Client: The target is arsenate reductase from Bacteroidota: MEDKIYHLSTCDTNRKILAEVKPGKKVKQINIKENNISEEDLDYVAEQLGGYEQVFSRKAQKYRKLGLHERELSEQEIKQLILEEYTFLKRPVSIINGKAFAGYTKEMVEGLKAELHAKKK

The starting binder is this nanobody: QVQLVESGGGLVQPGGSLRLSCAASGSDFSLASHGWYRQAPGKQRELVAHINKNGRTNYADSVKGRFTISRDNAKNTVYLQMNSLKPEDTAVYYCNEFLLTSGGGGGGGFKLTISWGQGTQVTVSS

Computed backbone of the complex, before any changes:
């Protein structure tokens, strides 16, 4: 599994996180506006984190515009939403040494930083 | 066909403890990851705890330090130890299984199969 970070390059929070964790040149940084998360990587991180819900962002404007806040979404529906629209992907999403990380909580950022610098790839 | 059967739910006073069990049959249990989810009336189902096949765990913030997920591969069973229970923990608790396999079939890549139990009620009442 190749080390990579999915991010949004125009997002100030994502830029600050990448500057803090300093992933190095060997880690592939993928701008999700240009290349959304692959189905394979999405399935992998969902398995690791306990569901597509764990990598789903409710902050996108389309979430409310499509009325999604008014009903329960199945895991399959969430998967398809993320694959169709990059703004539904919680960000950043990282796979480092086969371990998945999602979002920008202090716990997730500290875990990502520790994994990036704990041992060589 | 994977079957997941939860047990151990019930009525308990605030501050009490319960241990939930989820017995799996028809499963490649040791190759899968497992989780506990809960749904209170009028709310969306939420993750409580997850354990991957390598033993890495993930918990909702609301249960950290109080709940512990574990599993026993020899018994094909996943557990949730719930301590210091609060009325807010009242919900139906579901276990599930995530199995990630090679896709095959000309597509390549991975395929994620998700199986759910029928749930067990936990009620924390003063």
């Amino acid at each position: 599994m190749e080390d990579k970070i999915y991010h949004l390059s125009t997002c100030d929070t994502n830029r600050k996180i990448l500057a803090e964790v300093k992933p190095g040149k060997k880690v592939k940084q993928i701008n999700i506006k240009e290349n959304n998360i692959s189905e394979e990587d999405l399935d992998y991180v969902a398995e690791q984190l306990g569901g597509y819900e764990q990598v789903f962002s409710r902050k996108a404007q389309k979430y409310r515009k499509l009325g999604l806040h008014e009903r329960e979404l199945s895991e399959q529906e969430i998967k398809q939403l993320i694959l169709e629209e990059y703004t539904f992907l919680k960000r950043p999403v990282s796979i480092i040494n086969g371990k998945a990380f999602a979002g920008y909580t202090k716990e997730m950022v500290e875990g990502l930083k520790a994994e990036l610098h704990a041992k060589k790839k | 066909q994977v079957q997941l059967v939860e047990s151990g739910g019930g009525l308990v006073q605030p501050g009490g403890s319960l241990r939930l069990s989820c017995a799996a049959s028809g499963s490649d249990f040791s190759l899968a990851s497992h989780g506990w989810y809960r749904q209170a009336p009028g709310k969306q189902r939420e993750l409580v705890a997850h354990i991957n096949k390598n033993g890495r765990t993930n918990y909702a913030d609301s249960v950290k330090g109080r709940f512990t997920i574990s599993r026993d591969n020899a018994k094909n069973t996943v557990y949730l130890q719930m301590n210091s229970l609060k009325p807010e923990d009242t919900a139906v608790y579901y276990c599930n299984e995530f199995l990630l396999t090679s896709g095959g079939g000309g597509g390549g890549g991975f395929k994620l199969t998700i199986s759910w139990g029928q749930g067990t009620q936990v009620t924390v009442s003063s």

Where do they meet?

Consultant: The site is largely an acidic helix, with target Glu40, Asp43 and Glu47, and the loop after it around Gly50. All structures here are modeled, and every statement about binding is a prediction drawn from them, not a measurement. Numbering is sequential along each chain, without an antibody scheme.

Binder Ser33, Tyr37, His50 and Asn58 hydrogen-bond to the target backbone between Glu47 and Gly50, while CDR3 lays Phe98, Leu100, Phe110, Leu112 and Ile114 against the surface.

Client: What does Leu112Tyr do to the binder?

Consultant: Leu112 rests against target Asp43, Glu47 and Tyr52. The substitution is predicted to diminish binding sharply, so the starting design remains the incumbent, the best so far. The mutant has no reliable bound arrangement, but a rigid aromatic ring may be too large for this space.

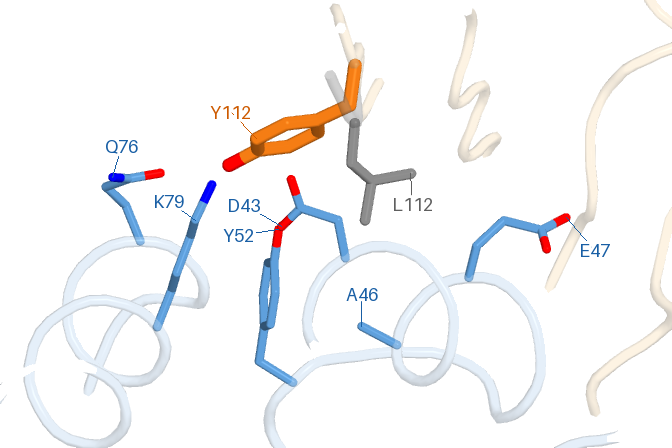
Leu112Tyr is overlaid on the earlier pose near target Asp43, Glu47 and Tyr52, with the old side chain gray, the new one orange and target residues blue. In every panel, a dashed line is a polar contact in that particular model; the discussion ignores those that don't recur across predictions.

Client: And Ile114Glu?

Consultant: Ile114, further along CDR3, leans on target Glu75. Predicted affinity decreases steeply, and the substitution is dropped. The new contacts are uncertain, though a carboxylate here would plausibly repel Glu75 while giving up nonpolar packing.

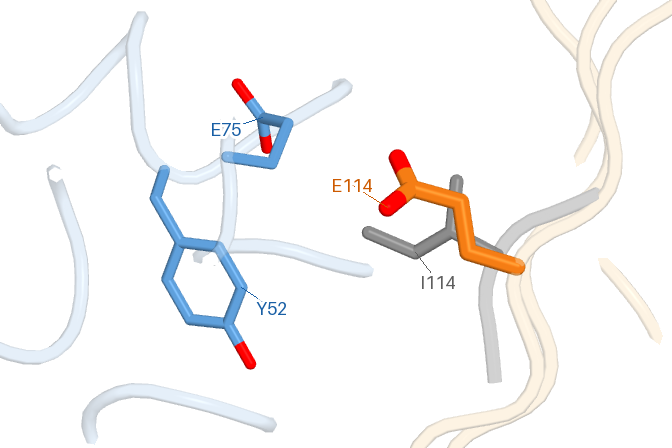
Ile114Glu is overlaid on the earlier pose beside target Tyr52 and Glu75.

Client: What about Arg56Thr/Leu112Gly?

Consultant: Arg56 in CDR2 hydrogen-bonds to the backbone of target Ala100, and Leu112 touches target Asp43, Glu47 and Tyr52. The pair is predicted to be very harmful, and neither is kept. No dependable complex emerges. Glycine would remove the leucine's packing and loosen the loop, but its effect cannot be separated from the threonine's.

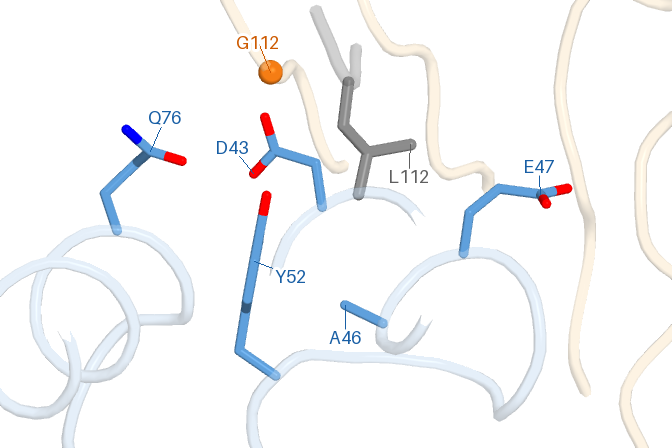
Leu112Gly is shown with target Asp43, Glu47 and Tyr52.

Client: How does Ser33Lys fare?

Consultant: Ser33 in CDR1 hydrogen-bonds to both the backbone and the side chain of target Glu47. Lysine is predicted to diminish binding greatly, so serine stays. The mutant cannot be placed with confidence. A positive charge looks attractive beside a glutamate, but so close to the target backbone there is probably little room for a long side chain.

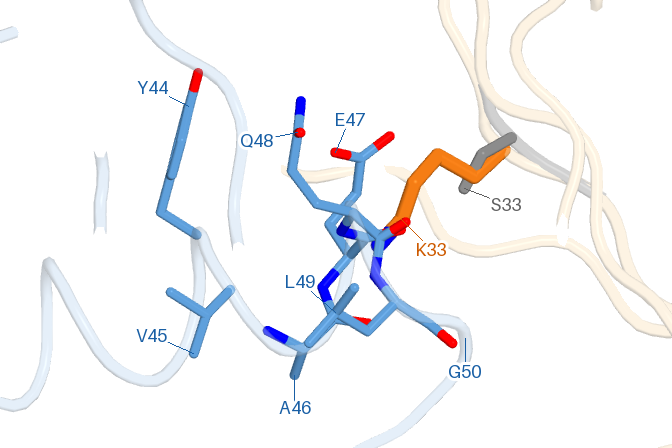
Ser33Lys is overlaid on the earlier pose along target Tyr44 through Gly50.

Client: And Ser33Ala/Lys111Arg?

Consultant: Ser33 has those bonds to target Glu47, while Lys111 in CDR3 only grazes target Asp43. Predicted affinity decreases, and the incumbent stands. The mutant's contacts are unclear. Alanine should fit but has no hydroxyl, which suggests that serine's hydrogen bonding matters, although the arginine could also be responsible.

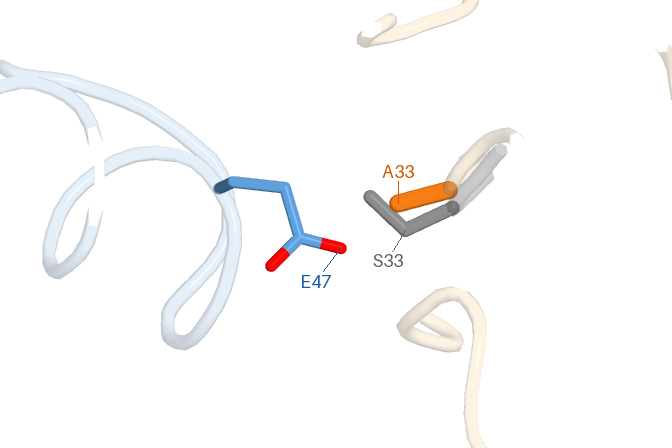
Ser33Ala is shown beside target Glu47.

Client: What happens with Asn52Met?

Consultant: Binder Asn52, in CDR2, lightly brushes target Gln48. Methionine is predicted to be very harmful and is not adopted. There is no trustworthy pose to inspect, and so faint an original contact explains little. Perhaps a longer, nonpolar chain is ill suited to a tight polar edge.

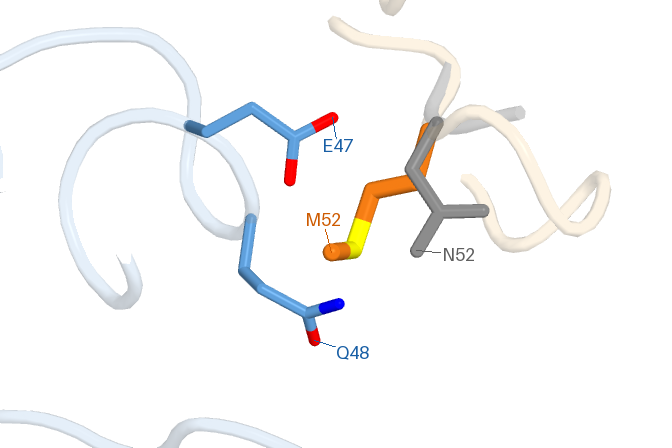
Asn52Met is overlaid on the earlier pose near target Glu47 and Gln48.

Client: What about Thr113Tyr?

Consultant: Thr113 in CDR3 makes no lasting contact with the target. The substitution is predicted to be harmless but brings no gain, so the incumbent stays. Tyrosine finds no stable partner either, probably because this position faces away from the target.

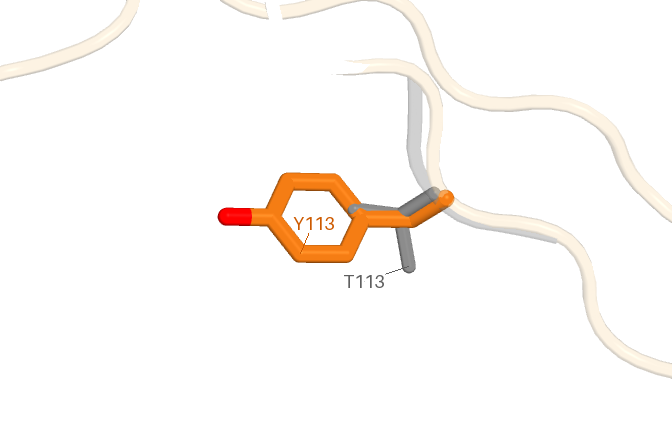
Thr113Tyr is shown with no target residue near enough to draw.

Client: And Ile114Phe?

Consultant: This replaces the isoleucine lying against target Glu75. Predicted affinity decreases sharply, and isoleucine is retained. No convincing bound position is found. Phenylalanine is nonpolar yet fares badly, as glutamate does, so shape seems to matter here as well as polarity.

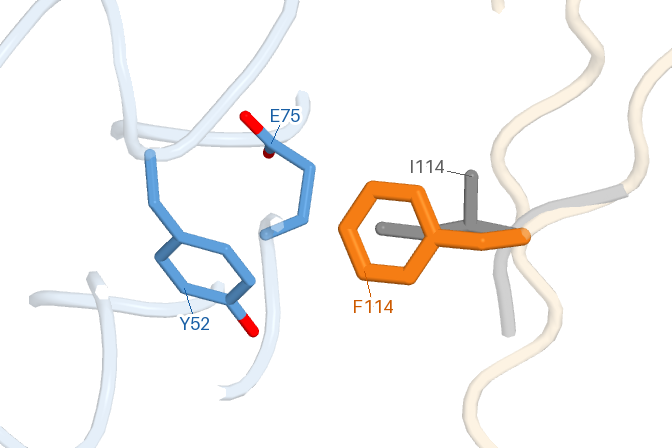
Ile114Phe is overlaid on the earlier pose beside target Tyr52 and Glu75.

Client: What does Arg56Val do?

Consultant: It removes the arginine that bonds to the backbone of target Ala100. Predicted affinity is essentially unchanged, and the incumbent remains. Valine has no persistent target contact, while binder Asn52 gains a hydrogen bond to target Gln48. The arginine's bond appears either dispensable or compensated.

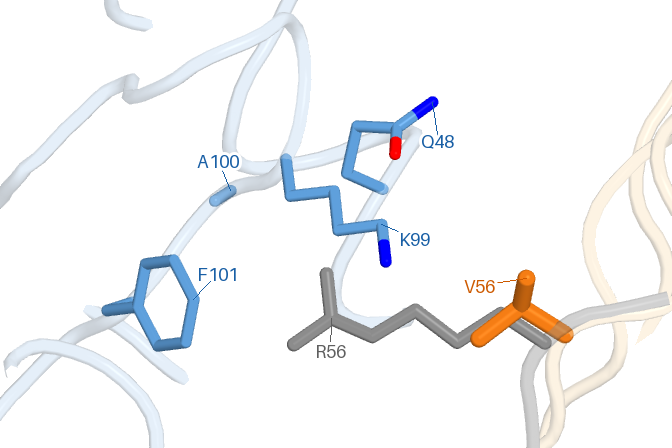
Arg56Val is shown with target Gln48, Lys99, Ala100 and Phe101.

Client: And Gly106Ser?

Consultant: Gly106 lies in the glycine run of CDR3, without a regular target partner. The substitution is predicted to be harmless, with no advantage, and is not carried forward. Serine does not engage the target either, consistent with a stretch exposed to solvent.

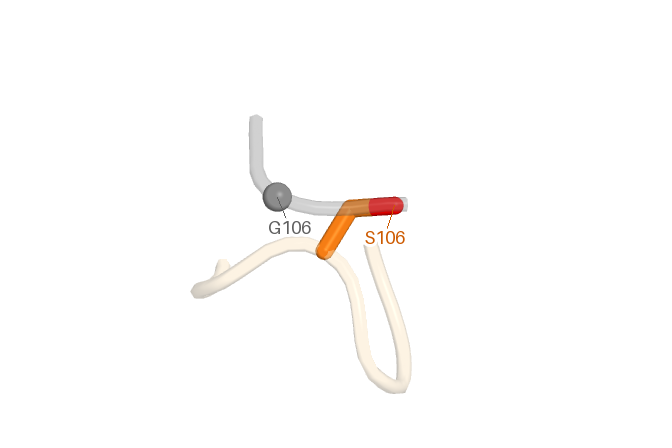
Gly106Ser is shown with no target residue in drawing range.

Client: How about Arg56Asp?

Consultant: Again the old contact is the hydrogen bond to the backbone of target Ala100. Aspartate is predicted to boost binding, and this mutant becomes the incumbent. Asp56 sits against target Lys99, and binder Asn52 both touches and hydrogen-bonds to target Gln48. A negative side chain probably suits the nearby lysine better than arginine or neutral valine does, although no salt bridge is modeled. The Asn52 hydrogen bond also appears with valine, so it is unlikely to explain the gain alone.

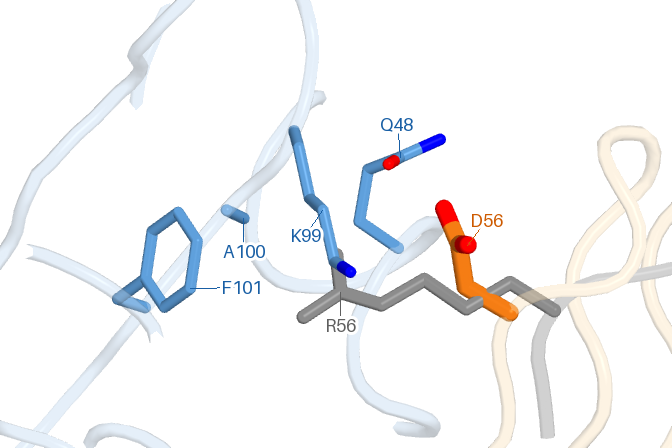
Arg56Asp is shown with target Gln48, Lys99, Ala100 and Phe101.

Client: What about Asn54Lys/Leu112Phe?

Consultant: Asn54 in CDR2 just reaches target Gln48, and Leu112 still lies against target Asp43, Glu47 and Tyr52. The pair is predicted to diminish binding severely, leaving the Arg56Asp design as incumbent. The mutant's placement is unreliable. Crowding by a ring at 112 would match the tyrosine result, but the lysine may contribute.

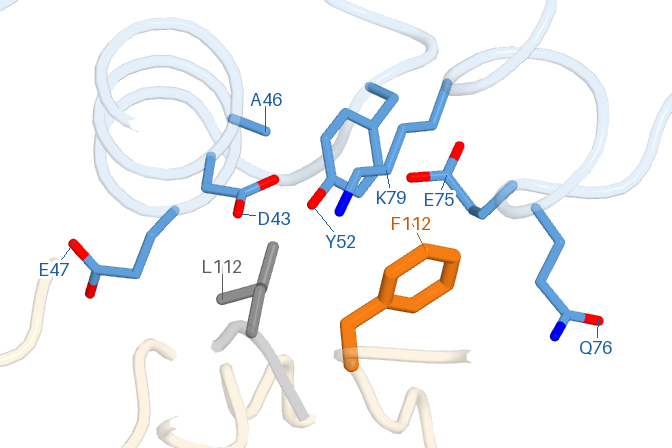
Leu112Phe is shown among target Asp43, Glu47, Tyr52 and Glu75.

Client: And Asp28Leu?

Consultant: Asp28 in CDR1 has no sustained contact with the target. Leucine is predicted to be helpful, and it joins Asp56 in the incumbent. It makes no lasting contact itself, though binder Asn52 gains a hydrogen bond to the backbone of target Gln48. Direct contacts do not explain this result. Removing a negative charge may ease the approach to an acidic surface, or the loops may settle differently.

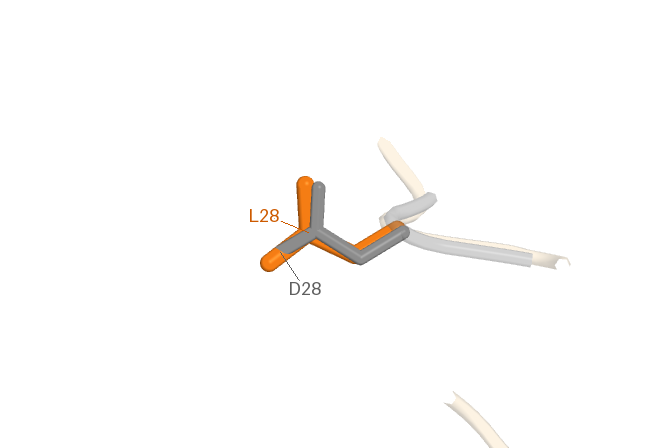
Asp28Leu is shown with no target residue close enough to include.

Client: What happens with Ser102Arg/Leu112Val?

Consultant: Both are in CDR3, where Ser102 has no settled partner and Leu112 meets target Asp43, Glu47 and Tyr52. Predicted affinity increases, and both substitutions enter the incumbent. Arg102 forms a salt bridge with target Glu40, while Val112 keeps only the contact with Asp43.

The neighbors adjust too. Binder Phe98 trades target Gly50 for Ala46 and Tyr52, and binder Phe110 picks up target Asp43. Hydrogen bonds are lost from binder Ser33 to the target Glu47 side chain and from binder Gln44 to target Arg58. The salt bridge may drive the gain, or the smaller valine may let the rings settle while preserving some packing. Neither substitution appears alone, so neither gets sole credit.

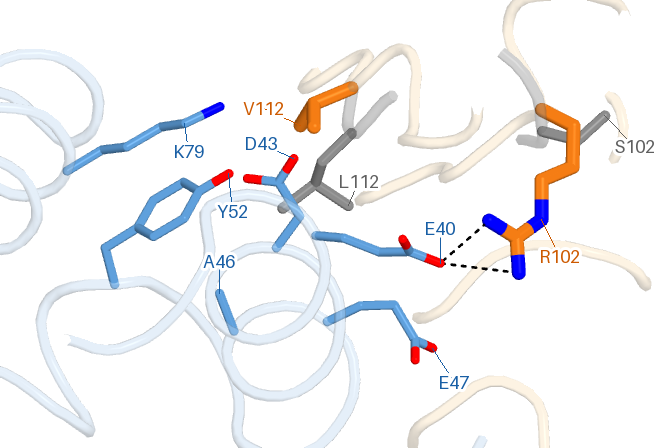
Ser102Arg/Leu112Val is shown with target Glu40, Asp43, Glu47 and Tyr52.

Client: And Phe98Leu/Gly109Asn?

Consultant: In CDR3, Phe98 now covers target Ala46, Glu47 and Tyr52, and Gly109 skims target Glu40. The pair is predicted to be very harmful, so the incumbent holds. Leu98 touches target Glu47 and Gly50, and Asn109 has no consistent contact.

Elsewhere, binder Asn52 loses its bond to the backbone of target Gln48, and the backbone of binder Lys53 loses its bond to target Glu47. Binder Ser33 swaps packing for a hydrogen bond with that glutamate, His50 bonds to the backbone of target Gln48, and Phe110 reaches target Met1. Losing the broad ring may shift the whole interface, though replacing a flexible glycine could also strain the loop.

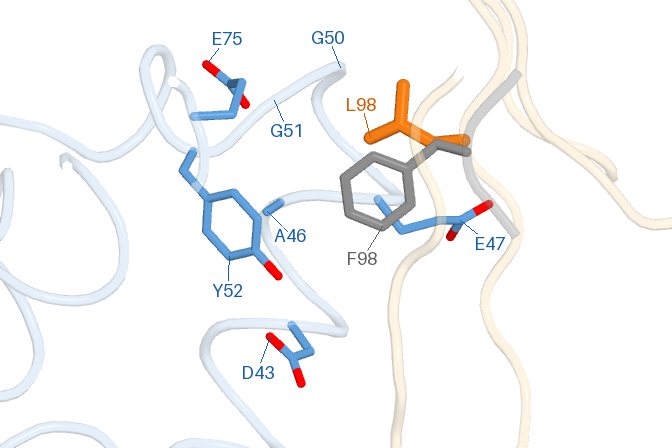
Phe98Leu is shown with target Ala46, Glu47, Gly50 and Tyr52.

Client: What does Ile114Thr do?

Consultant: In the incumbent, Ile114 makes only glancing contact with target Tyr52 and Glu75. Threonine is predicted to diminish binding greatly and is not kept. No well-defined complex results, and such light contacts hardly account for the loss. Since glutamate and phenylalanine also fare poorly, isoleucine may support the shape of CDR3 through its particular size and nonpolar character.

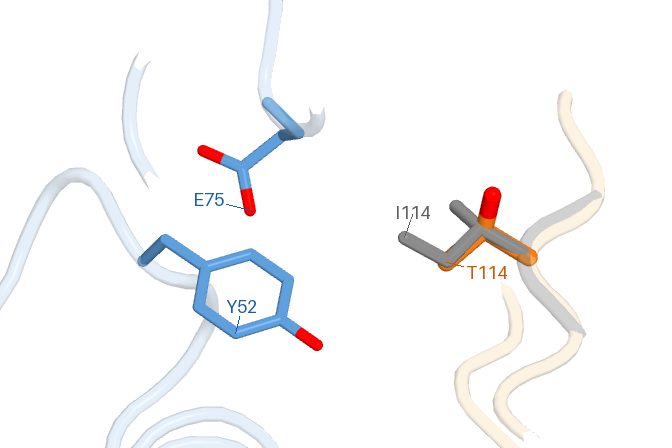
Ile114Thr is overlaid on the earlier pose beside target Tyr52 and Glu75.

Client: Which design is best overall?

Consultant: The one carrying Asp28Leu/Arg56Asp/Ser102Arg/Leu112Val. Its modeled interface is confident, and it is predicted to bind far better than the start. Its sequence is: QVQLVESGGGLVQPGGSLRLSCAASGSLFSLASHGWYRQAPGKQRELVAHINKNGDTNYADSVKGRFTISRDNAKNTVYLQMNSLKPEDTAVYYCNEFLLTRGGGGGGGFKVTISWGQGTQVTVSS

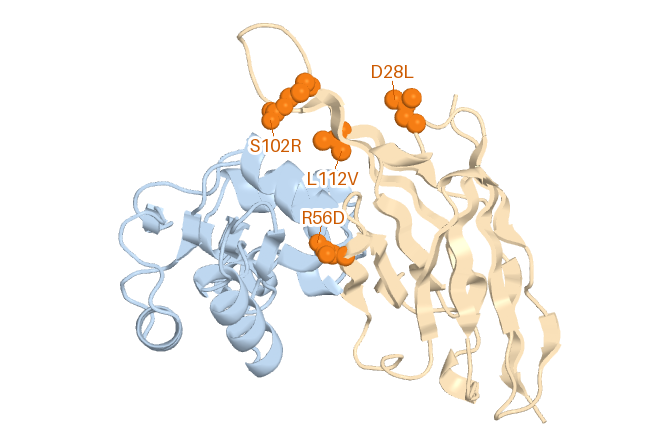
The whole final complex shows the target in pale blue, the binder in pale orange and the side chains that differ from the start as orange spheres.

Client: So what does this target want from a binder?

Consultant: The predictions favor polar side chains that hydrogen-bond to the target backbone from Glu47 to Gly50, supplied by binder Ser33, Tyr37, His50, Asn52 and Asn58. Beside them, nonpolar Phe98, Leu100, Phe110 and Val112 cover the target between Glu40 and Tyr52, and framework Leu47 meets target Gln54. Complementary charges surround this core: binder Arg102, Lys53 and Lys64 pair with target Glu40, Glu47 and Glu107 respectively, and binder Asp56 lies by target Lys99.

On the binder, the predictions also favor leucine over aspartate at 28, a modest aliphatic side chain at 112 and isoleucine at 114. They disfavor lysine at 33, methionine at 52 and tyrosine at 112. Paired substitutions suggest, less firmly, avoiding glycine or phenylalanine at 112 and keeping the hydroxyl at 33 and the ring at 98. Positions 106 and 113 tolerate the changes tried, but light contact, as at 52 and 114, does not mean a residue is free to change.